# Tuning a helical minibinder against a Curtobacterium DUF6578 protein

The target is a DUF6578 domain-containing protein from Curtobacterium, and the sequence used here may be just one domain of it.

Target sequence: MAEADDLMKVWVPRWYLEDAGLEFAKGQNVSWLVLPANAEWYKDMLGADAPTWEIDSVASDSSKMVPISGAIGDIWAIAPKFSENPVRSAVDRWPSGASAQRLDDTSNIQNLDISIHVTGFVVEVEIDS

Starting binder, 94 residues: MSKKERAKKVFEEFFEKRVKEFIIEDEKLYEEGRKLYEEIANKILEEVEKGASKEELEAKVDELFEEYGKRSPLAPLMVQYVAYAVRFAIKALQ

Predicted structure:
Amino acid sequence: MAEADDLMKVWVPRWYLEDAGLEFAKGQNVSWLVLPANAEWYKDMLGADAPTWEIDSVASDSSKMVPISGAIGDIWAIAPKFSENPVRSAVDRWPSGASAQRLDDTSNIQNLDISIHVTGFVVEVEIDS
Amino acid sequence: MSKKERAKKVFEEFFEKRVKEFIIEDEKLYEEGRKLYEEIANKILEEVEKGASKEELEAKVDELFEEYGKRSPLAPLMVQYVAYAVRFAIKALQ
């Protein structure tokens, strides 16, 4: 039986990544502060693959804040559908209808086919034991 | 400056700096998003004016997700952006 609770899906909003100058890559070890995500919006956008955590982008003073440490797995740039026919090219589709593109790193977001429409990232983190 | 006025400034600054850059490429999308953001933010500002606590503001955000959640693909995103701005506003009101 797979140990799914060692893998966390973390939302990183694009505005925060840009404000903080945050850069990360698949395979990189990170030490982050995260909060439980507001699941309703993510489920409407992303369905079963919705993240349940989000990076602490506001430096919250919350008892729900959790420090995590681990290796980054897959990174997905997420472009929500705002119209019936969102712009795409060679991107993977989420069942909920958002457009997504897998990344190896976040250093050249502007080169993505869906760059202008990306609002954030779903980041898999394999938690250290 | 009143709590409402301080919170309103936070909402306006967050929109100008972070929200509109993701929707500005389509004037129709921008106008819909701006209108939704302002409408949702004003509902929060009413609660601030009433002296709502952090917990009451967070509860109001959850209520707004339900109210706006299926109106359009853009509406729940605008609620989320207002929710981020609420967190900043709470810090500014301390």
């Amino acid at each position: 039986m797979a140990e799914a609770d060692d893998l966390m899906k973390v939302w990183v909003p694009r505005w925060y990544l840009e404000d903080a100058g945050l850069e990360f890559a698949k395979g990189q070890n990170v030490s982050w502060l995260v909060l439980p995500a507001n699941a309703e919006w993510y489920k409407d956008m992303l369905g079963a693959d919705a993240p349940t955590w989000e990076i602490d982008s506001v430096a919250s003073d919350s008892s729900k804040m959790v420090p995590i440490s681990g290796a980054i797995g897959d990174i997905w740039a997420i472009a929500p559908k705002f119209s019936e026919n969102p712009v795409r090219s060679a991107v993977d589709r989420w069942p909920s209808g958002a457009s997504a593109q897998r990344l190896d790193d976040t250093s050249n977001i502007q080169n993505l086919d869906i760059s202008i429409h990306v609002t954030g990232f779903v980041v898999e983190v394999e938690i250290d034991s | 400056m009143s709590k409402k006025e301080r919170a309103k400034k936070v909402f306006e600054e967050f929109f100008e700096k972070r929200v509109k850059e993701f929707i500005i490429e389509d004037e129709k999308l921008y106008e819909e998003g701006r209108k939704l953001y302002e409408e949702i933010a004003n509902k929060i500002l009413e609660e601030v004016e009433k002296g709502a606590s952090k917990e009451e503001l967070e509860a109001k955000v959850d209520e707004l997700f339900e109210e706006y959640g299926k109106r359009s693909p853009l509406a729940p995103l605008m609620v989320q952006y207002v929710a981020y701005a609420v967190r900043f506003a709470i810090k500014a009101l301390q």

The site on the target includes a helical stretch with Arg14, Trp15, Glu18 and Asp19, another with Glu40, Trp41, Tyr42, Asp44 and Met45, and loops carrying Val58 and Phe82. All structures and binding changes below come from computational prediction, not from experiment. Each trial is built on the baseline, meaning the best design so far, and compared with it.

## Trial 1: F65W/K70R/P73I

With F65W/K70R/P73I, the design is expected to bind about as well as the start. Binder Trp65 keeps the old contact with target Trp41 and adds Asn38. Binder Ile73 reaches target Trp94 as well as Phe82. The binder's Arg70 forms a salt bridge with target Glu40 but also sits near the target's Arg93, so repulsion may offset the gain. The baseline stays.

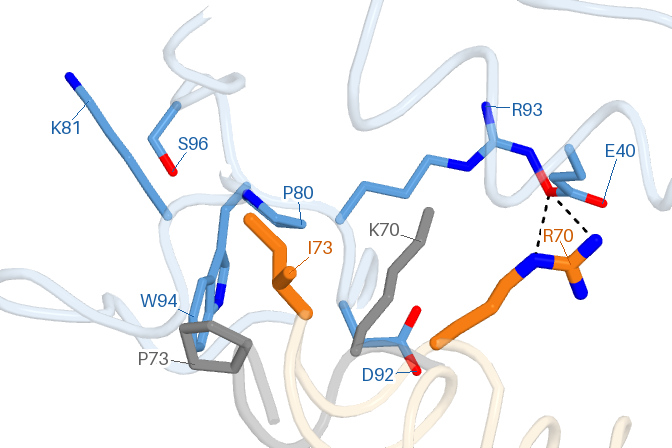
P73I and K70R near target Glu40, Arg93 and Trp94, with old side chains in gray, new ones in orange and target residues in blue. Each close-up shows one of several predicted models, with close polar atoms joined by dashes; the text goes by what most predictions agree on, which may be fewer bonds.

## Trial 2: K70R/P73I

K70R/P73I leaves predicted binding essentially unchanged and is not kept. Binder Arg70 now rests against target Arg93, where the lysine had no steady partner, and binder Ile73 touches target Phe82 and Ser83. These partners differ from those in trial 1, suggesting that neither side chain has a well-defined niche here.

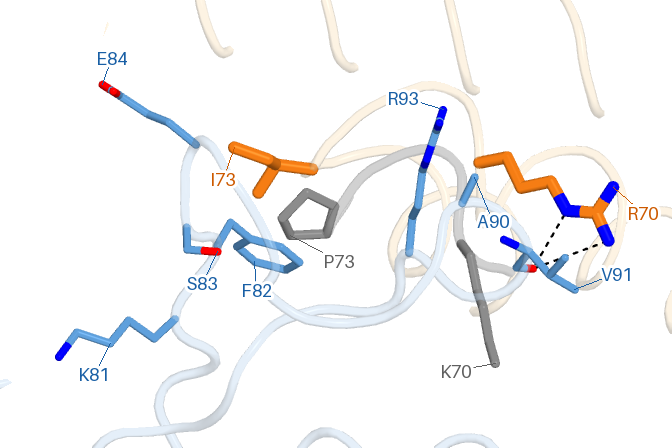
P73I and K70R beside target Phe82, Ser83 and Arg93.

## Trial 3: F14L/F22Q/Y84V

The F14L/F22Q/Y84V variant is expected to be a much weaker binder and is dropped. In the baseline, all three binder aromatics pack on target Trp15, with Phe22 also against target Arg14 and Tyr84 against target Pro13. The variant has no reliable pose. Smaller or polar side chains probably cannot cover the broad indole ring, though no single replacement can be blamed.

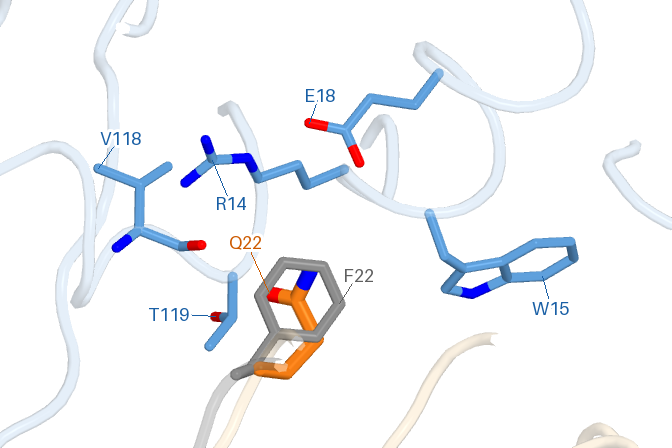
F22Q, overlaid on the baseline pose, near target Arg14, Trp15 and Glu18.

## Trial 4: F22Y/Y84D

F22Y/Y84D is also expected to be a far weaker binder, so the baseline holds. The variant cannot be placed with confidence. Binder Tyr22 retains a ring, whereas Asp84 puts a short, charged group where a ring covered target Pro13 and Trp15. That makes Y84D the likelier cause.

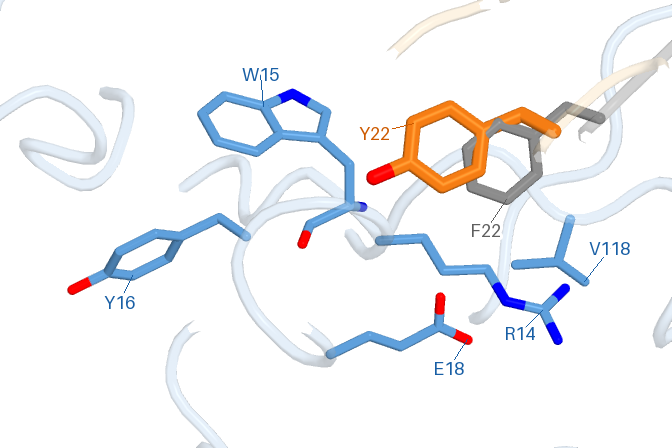
F22Y, overlaid on the baseline pose, near target Arg14, Trp15 and Glu18.

## Trial 5: E21K/P73I/A83Q

E21K/P73I/A83Q is expected to be a stronger binder and becomes the baseline. Binder Glu21 sat close to the like charge of target Glu18, and Lys21 turns that repulsion into a salt bridge. Binder Ile73 moves from target Phe82 to Trp94 and Gly97, while binder Gln83 only grazes target Glu54. The charge reversal is the most plausible explanation, but it is not tested alone.

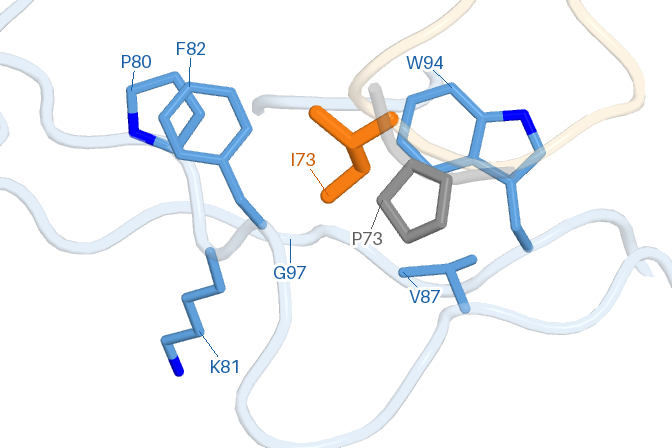
P73I among target Phe82, Trp94 and Gly97.

## Trial 6: K70N/F88L

A much weaker binder is expected from K70N/F88L, which is discarded. Binder position 70 merely trades a faint contact with target Ser89 for one with Asp44. Binder Leu88 still packs on target Val58 but loses the contact Phe88 made with target Trp15. Hydrophobicity alone seems insufficient without the ring's reach.

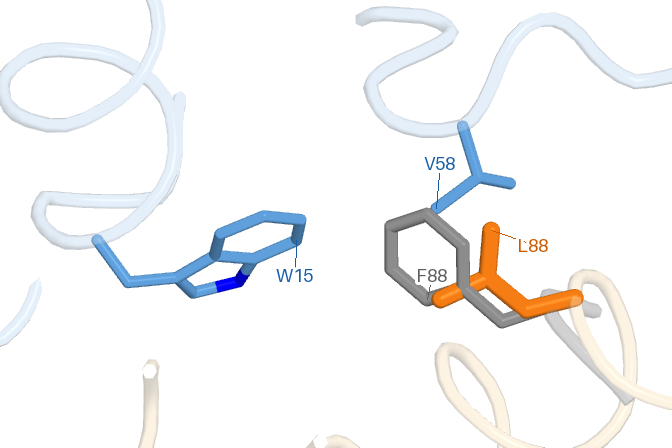
F88L next to target Trp15 and Val58.

## Trial 7: K70R/Y84E

For K70R/Y84E, the prediction is far weaker binding, and the baseline stands. Binder Tyr84 had packed on target Pro13 and Trp15 and hydrogen-bonded to target Trp11. The variant has no dependable pose. Since K70R was tolerated in trials 1 and 2, suspicion falls on the glutamate, which would be costly to bury against those rings.

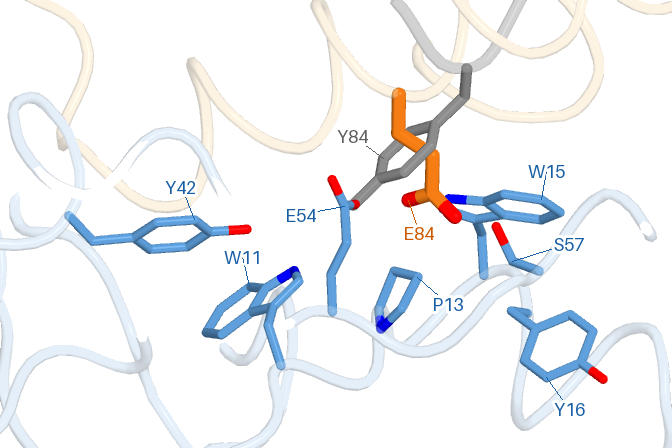
Y84E, overlaid on the baseline pose, near target Trp11, Pro13 and Trp15.

## Trial 8: F22Y/E25Y

F22Y/E25Y is expected to give a stronger binder, and both replacements are carried forward. Binder Phe22 packed only on target Arg14 in the baseline, while Tyr22 lies against the target's Arg14, Trp15 and Glu18 and hydrogen-bonds to that glutamate. In the binder's loop, Glu25 hardly reached target His117, but Tyr25 hydrogen-bonds to it and packs on both it and target Ile116.

Tyrosine's ring and hydroxyl appear to suit these partly polar surfaces, although the two replacements cannot be separated. The result also supports blaming Y84D in trial 4.

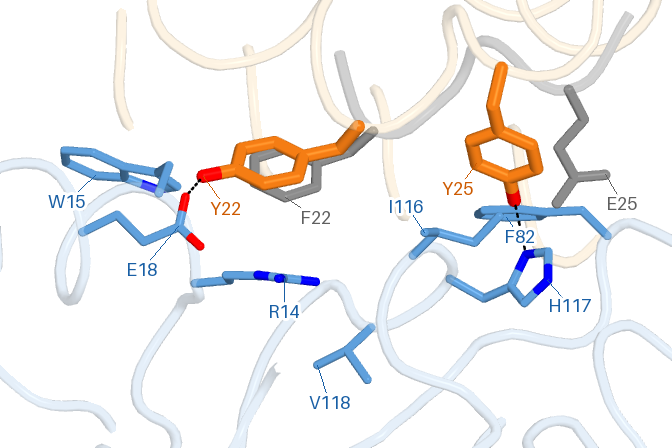
F22Y and E25Y with target Arg14, Trp15, Glu18, Ile116 and His117.

## Trial 9: F65W/Y84D

The design with F65W/Y84D is expected to be a much weaker binder and is set aside. Binder Trp65 touches target Asn38 and Trp41, just as Phe65 did. Binder Asp84 still touches target Trp15 and gains a hydrogen bond to it, but loses target Pro13. That bond is apparently poor compensation for an aromatic ring.

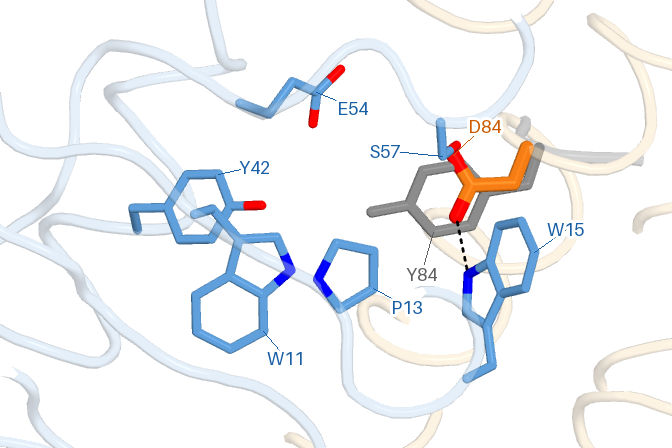
Y84D beside target Trp11, Pro13 and Trp15.

## Trial 10: K70R/Y84D

K70R/Y84D makes for a far weaker predicted binder and is not retained. In the baseline, binder Lys70 pairs with target Asp44 and binder Tyr84 covers target Pro13 and Trp15. The variant's placement is uncertain. Arginine preserves the positive charge, so the missing tyrosine is again the likelier problem.

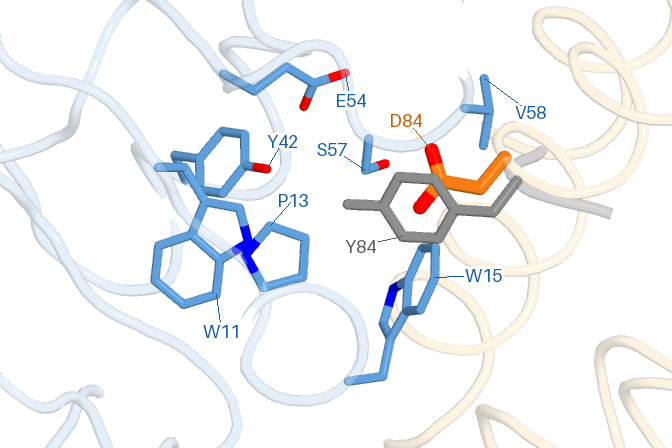
Y84D near target Pro13, Trp15 and Glu54.

## Trial 11: Y22K/K70S/L74E

Expect a much weaker binder from Y22K/K70S/L74E, leaving the baseline in place. The replacements remove the binder ring lying on target Arg14, Trp15 and Glu18, the lysine paired with target Asp44, and the leucine packed on target Phe82. No trustworthy pose emerges. Any of these losses could matter, as could placing a lysine near the target's arginine.

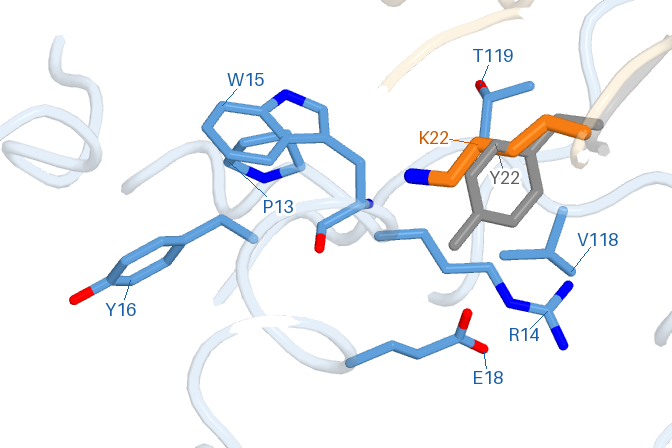
Y22K, overlaid on the baseline pose, near target Arg14, Trp15 and Glu18.

## Trial 12: Y25F/L29A

Y25F/L29A is expected to be a substantially weaker binder and goes no further. Binder Phe25 cannot hydrogen-bond to target His117, though it still packs there, and it trades target Ile116 for Phe82. Binder Ala29 loses the leucine's contact with target Phe82, and the whole pose shifts. The lost hydroxyl, the lost bulk or both may be responsible.

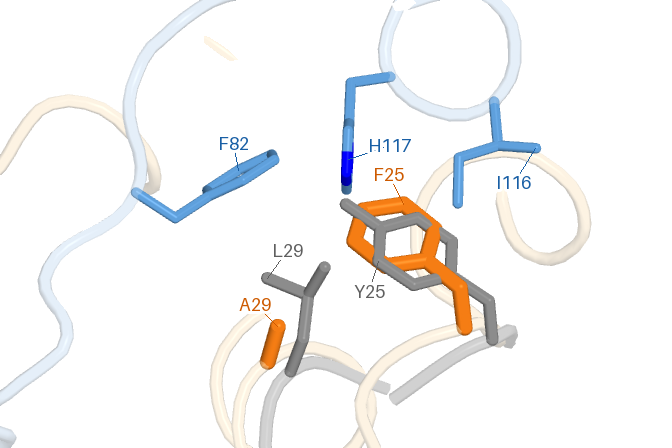
Y25F and L29A near target Phe82, Ile116 and His117.

## Trial 13: F65Y/I73M

No real change in binding is expected from F65Y/I73M, so the baseline remains. Binder Tyr65 keeps target Asn38 but loses Trp41. Binder Met73 keeps target Gly97 and exchanges Pro80 for Phe82 and Trp94. Both positions seem to tolerate similar side chains, unless a gain and a loss cancel.

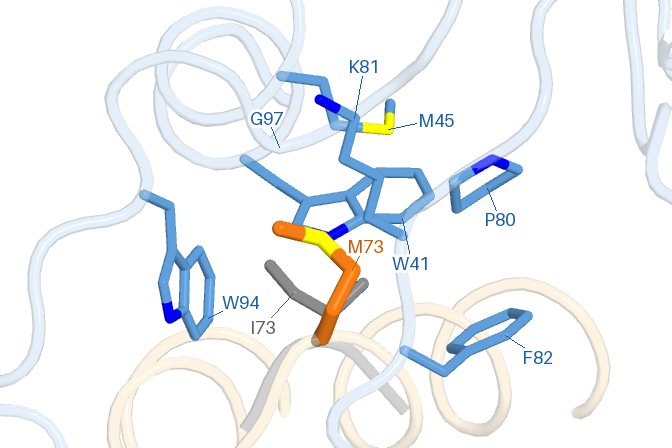
I73M among target Pro80, Phe82, Trp94 and Gly97.

## Trial 14: K21R/P76K/Q80F

K21R/P76K/Q80F is expected to be about as strong a binder as the baseline and is not adopted. Binder position 21 switches its salt bridge from target Glu18 to Asp19. Binder Lys76 leaves target Trp41, packs on Met45, and forms a salt bridge and a backbone hydrogen bond with Asp44. Binder Phe80 gives up the hydrogen bond to target Tyr42 but packs on the target's Trp11, Trp41, Tyr42 and Met45.

Elsewhere, binder Val61 and Asp62 pick up target Trp41 and binder Phe65 meets target Asp44, while binder Lys54 loses a hydrogen bond to the backbone of target Asp61. The contacts do not explain why this richer interface brings no gain.

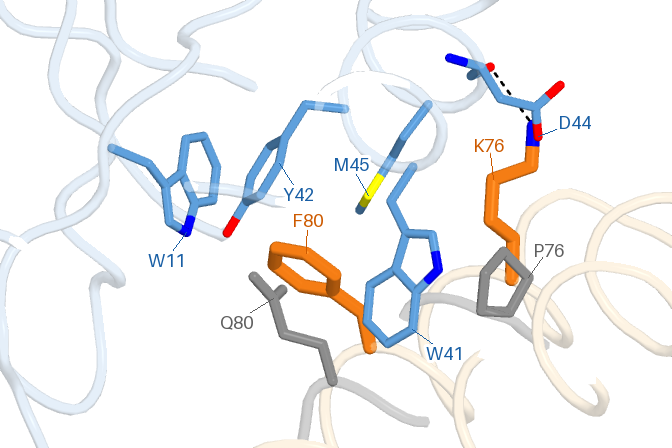
Q80F and P76K against target Trp11, Trp41, Tyr42, Asp44 and Met45.

## Trial 15: R18F/Y84K

With R18F/Y84K, a far weaker binder is expected, and the pair is dropped. Binder Arg18 had packed on target Trp15 and paired with target Asp19, a salt bridge phenylalanine cannot make. Binder Lys84 removes the ring from target Pro13 and Trp15. No convincing pose is found. A positive charge at 84 looks no more useful than a negative one, though R18F clouds the comparison.

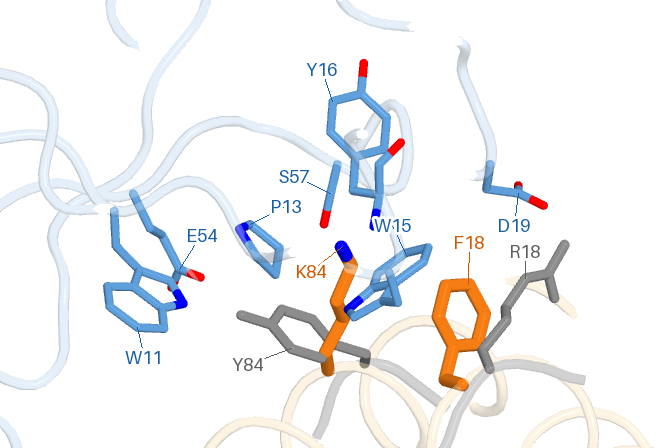
Y84K and R18F, overlaid on the baseline pose, near target Pro13, Trp15 and Asp19.

## Trial 16: Y25E/F88H

Y25E/F88H is expected to bind much more weakly and is not carried forward. It takes the binder's tyrosine off target Ile116 and His117 and puts a smaller, polar ring where binder Phe88 met target Trp15 and Val58. The resulting pose is unreliable. Earlier baselines docked with Glu25, so the histidine probably contributes to the loss.

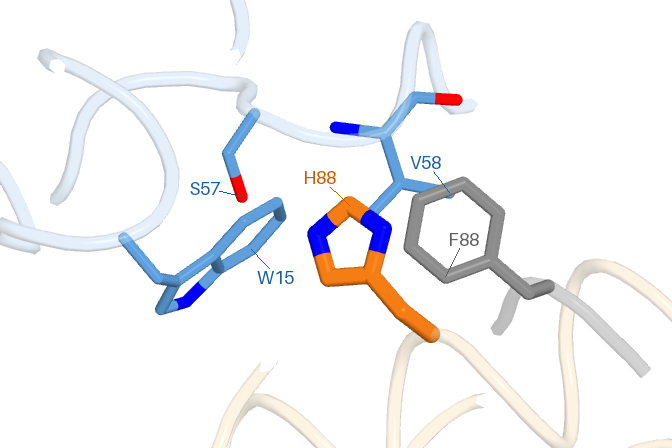
F88H, overlaid on the baseline pose, near target Trp15 and Val58.

## Trial 17: L77E/Q83L

The L77E/Q83L design is expected to be a far weaker binder, and the baseline is unchanged. Binder Leu77 packed on target Trp41 and Phe82, whereas binder Gln83 only brushed target Glu54. The variant has no well-supported pose, most plausibly because a carboxylate fits poorly between aromatic rings.

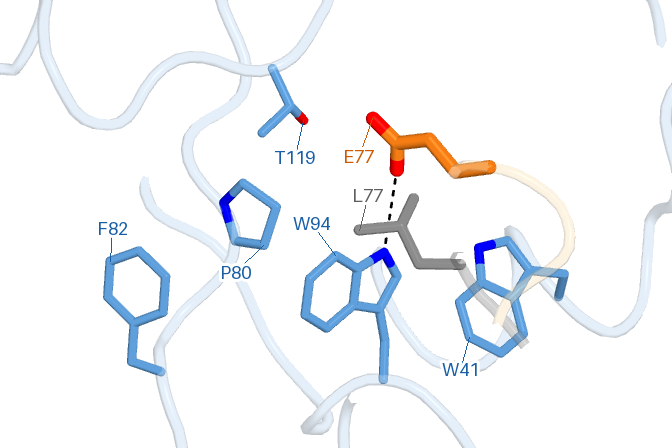
L77E near target Trp41, Pro80 and Phe82.

## Trial 18: Y25F/Q80M/Y84D

Much weaker binding is predicted for Y25F/Q80M/Y84D, which is set aside. Binder Phe25 keeps its packing but loses the hydrogen bond to target His117. Binder Met80 touches target Trp11 and Tyr42, giving up Trp41 and the hydrogen bond to Tyr42. Binder Asp84 again bonds to target Trp15 and loses Pro13. Given the earlier results with Y84D, the cost of the other replacements is unclear.

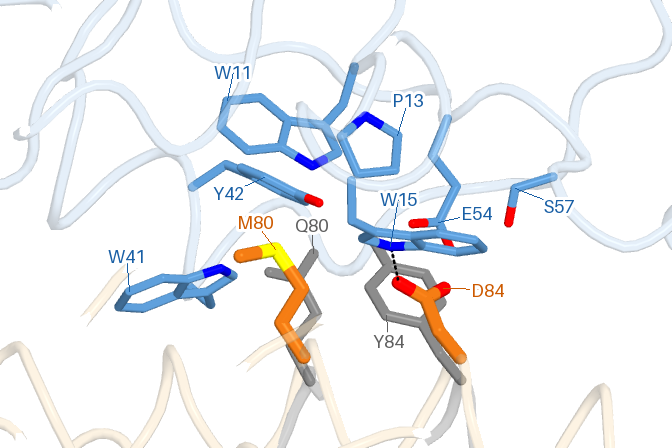
Y84D and Q80M among target Trp11, Pro13, Trp15, Trp41 and Tyr42.

## Trial 19: K70R/P76F

K70R/P76F is expected to be a stronger binder and becomes the baseline. Binder Pro76 touched only target Trp41, while Phe76 spreads across the target's Trp41, Tyr42 and Met45. Binder position 70 moves its salt bridge from target Asp44 to Glu40 and now packs on target Trp41, a contact that binder Gln80 loses. K70R brought no gain in earlier combinations, so the larger hydrophobic surface at 76 is the likelier contributor, though the two may cooperate.

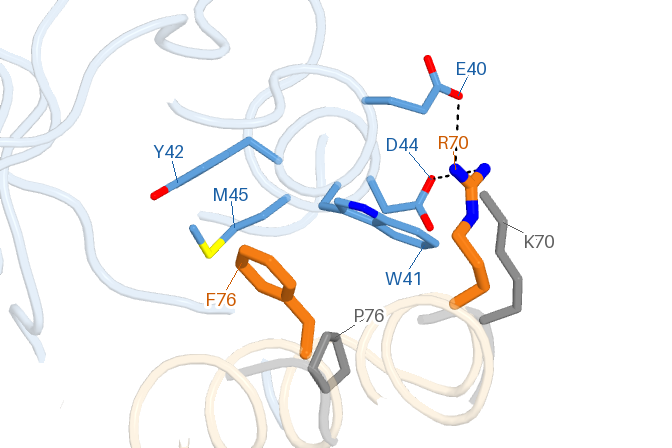
P76F and K70R against target Glu40, Trp41, Tyr42, Asp44 and Met45.

## The resulting design

The best design comes from trial 19 and carries E21K/F22Y/E25Y/K70R/P73I/P76F/A83Q. It is expected to be a much stronger binder than the start, and its interface is predicted with confidence.

Final sequence: MSKKERAKKVFEEFFEKRVKKYIIYDEKLYEEGRKLYEEIANKILEEVEKGASKEELEAKVDELFEEYGRRSILAFLMVQYVQYAVRFAIKALQ

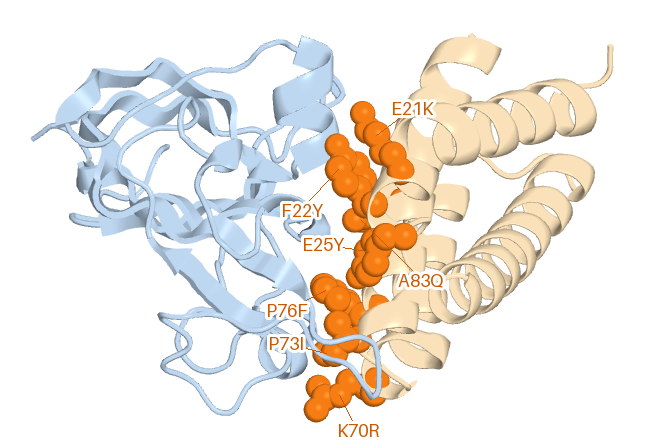
The whole final complex, with the target in pale blue, the binder in pale orange and the changed side chains as orange spheres.

## What this target wants from a binder

The predictions favor aromatic cover around target Trp15, supplied by binder Phe14, Tyr22, Tyr81, Tyr84 and Phe88. Tyr84 has the most evidence behind it: every variant with valine, aspartate, glutamate or lysine there is predicted to bind far more weakly, although each carries other replacements.

They also favor hydrophobic side chains on the target's Trp41, Tyr42, Met45 and Phe82, here binder Leu29, Phe65, Ile73, Leu74, Phe76 and Leu77. Positions 65 and 73 appear to allow some variety.

Around these patches, the favored design places binder Arg18, Lys21, Arg70 and Arg87 opposite target Asp19, Glu18, Glu40 and Glu54, respectively. Tyrosines at binder positions 22 and 25 combine packing with hydrogen bonds to target Glu18 and His117.

The predictions argue against shrinking the rings around target Trp15, putting acidic residues at binder positions 74, 77 or 84, and facing target Glu18 with another negative charge. Extra contacts alone do not guarantee stronger predicted binding.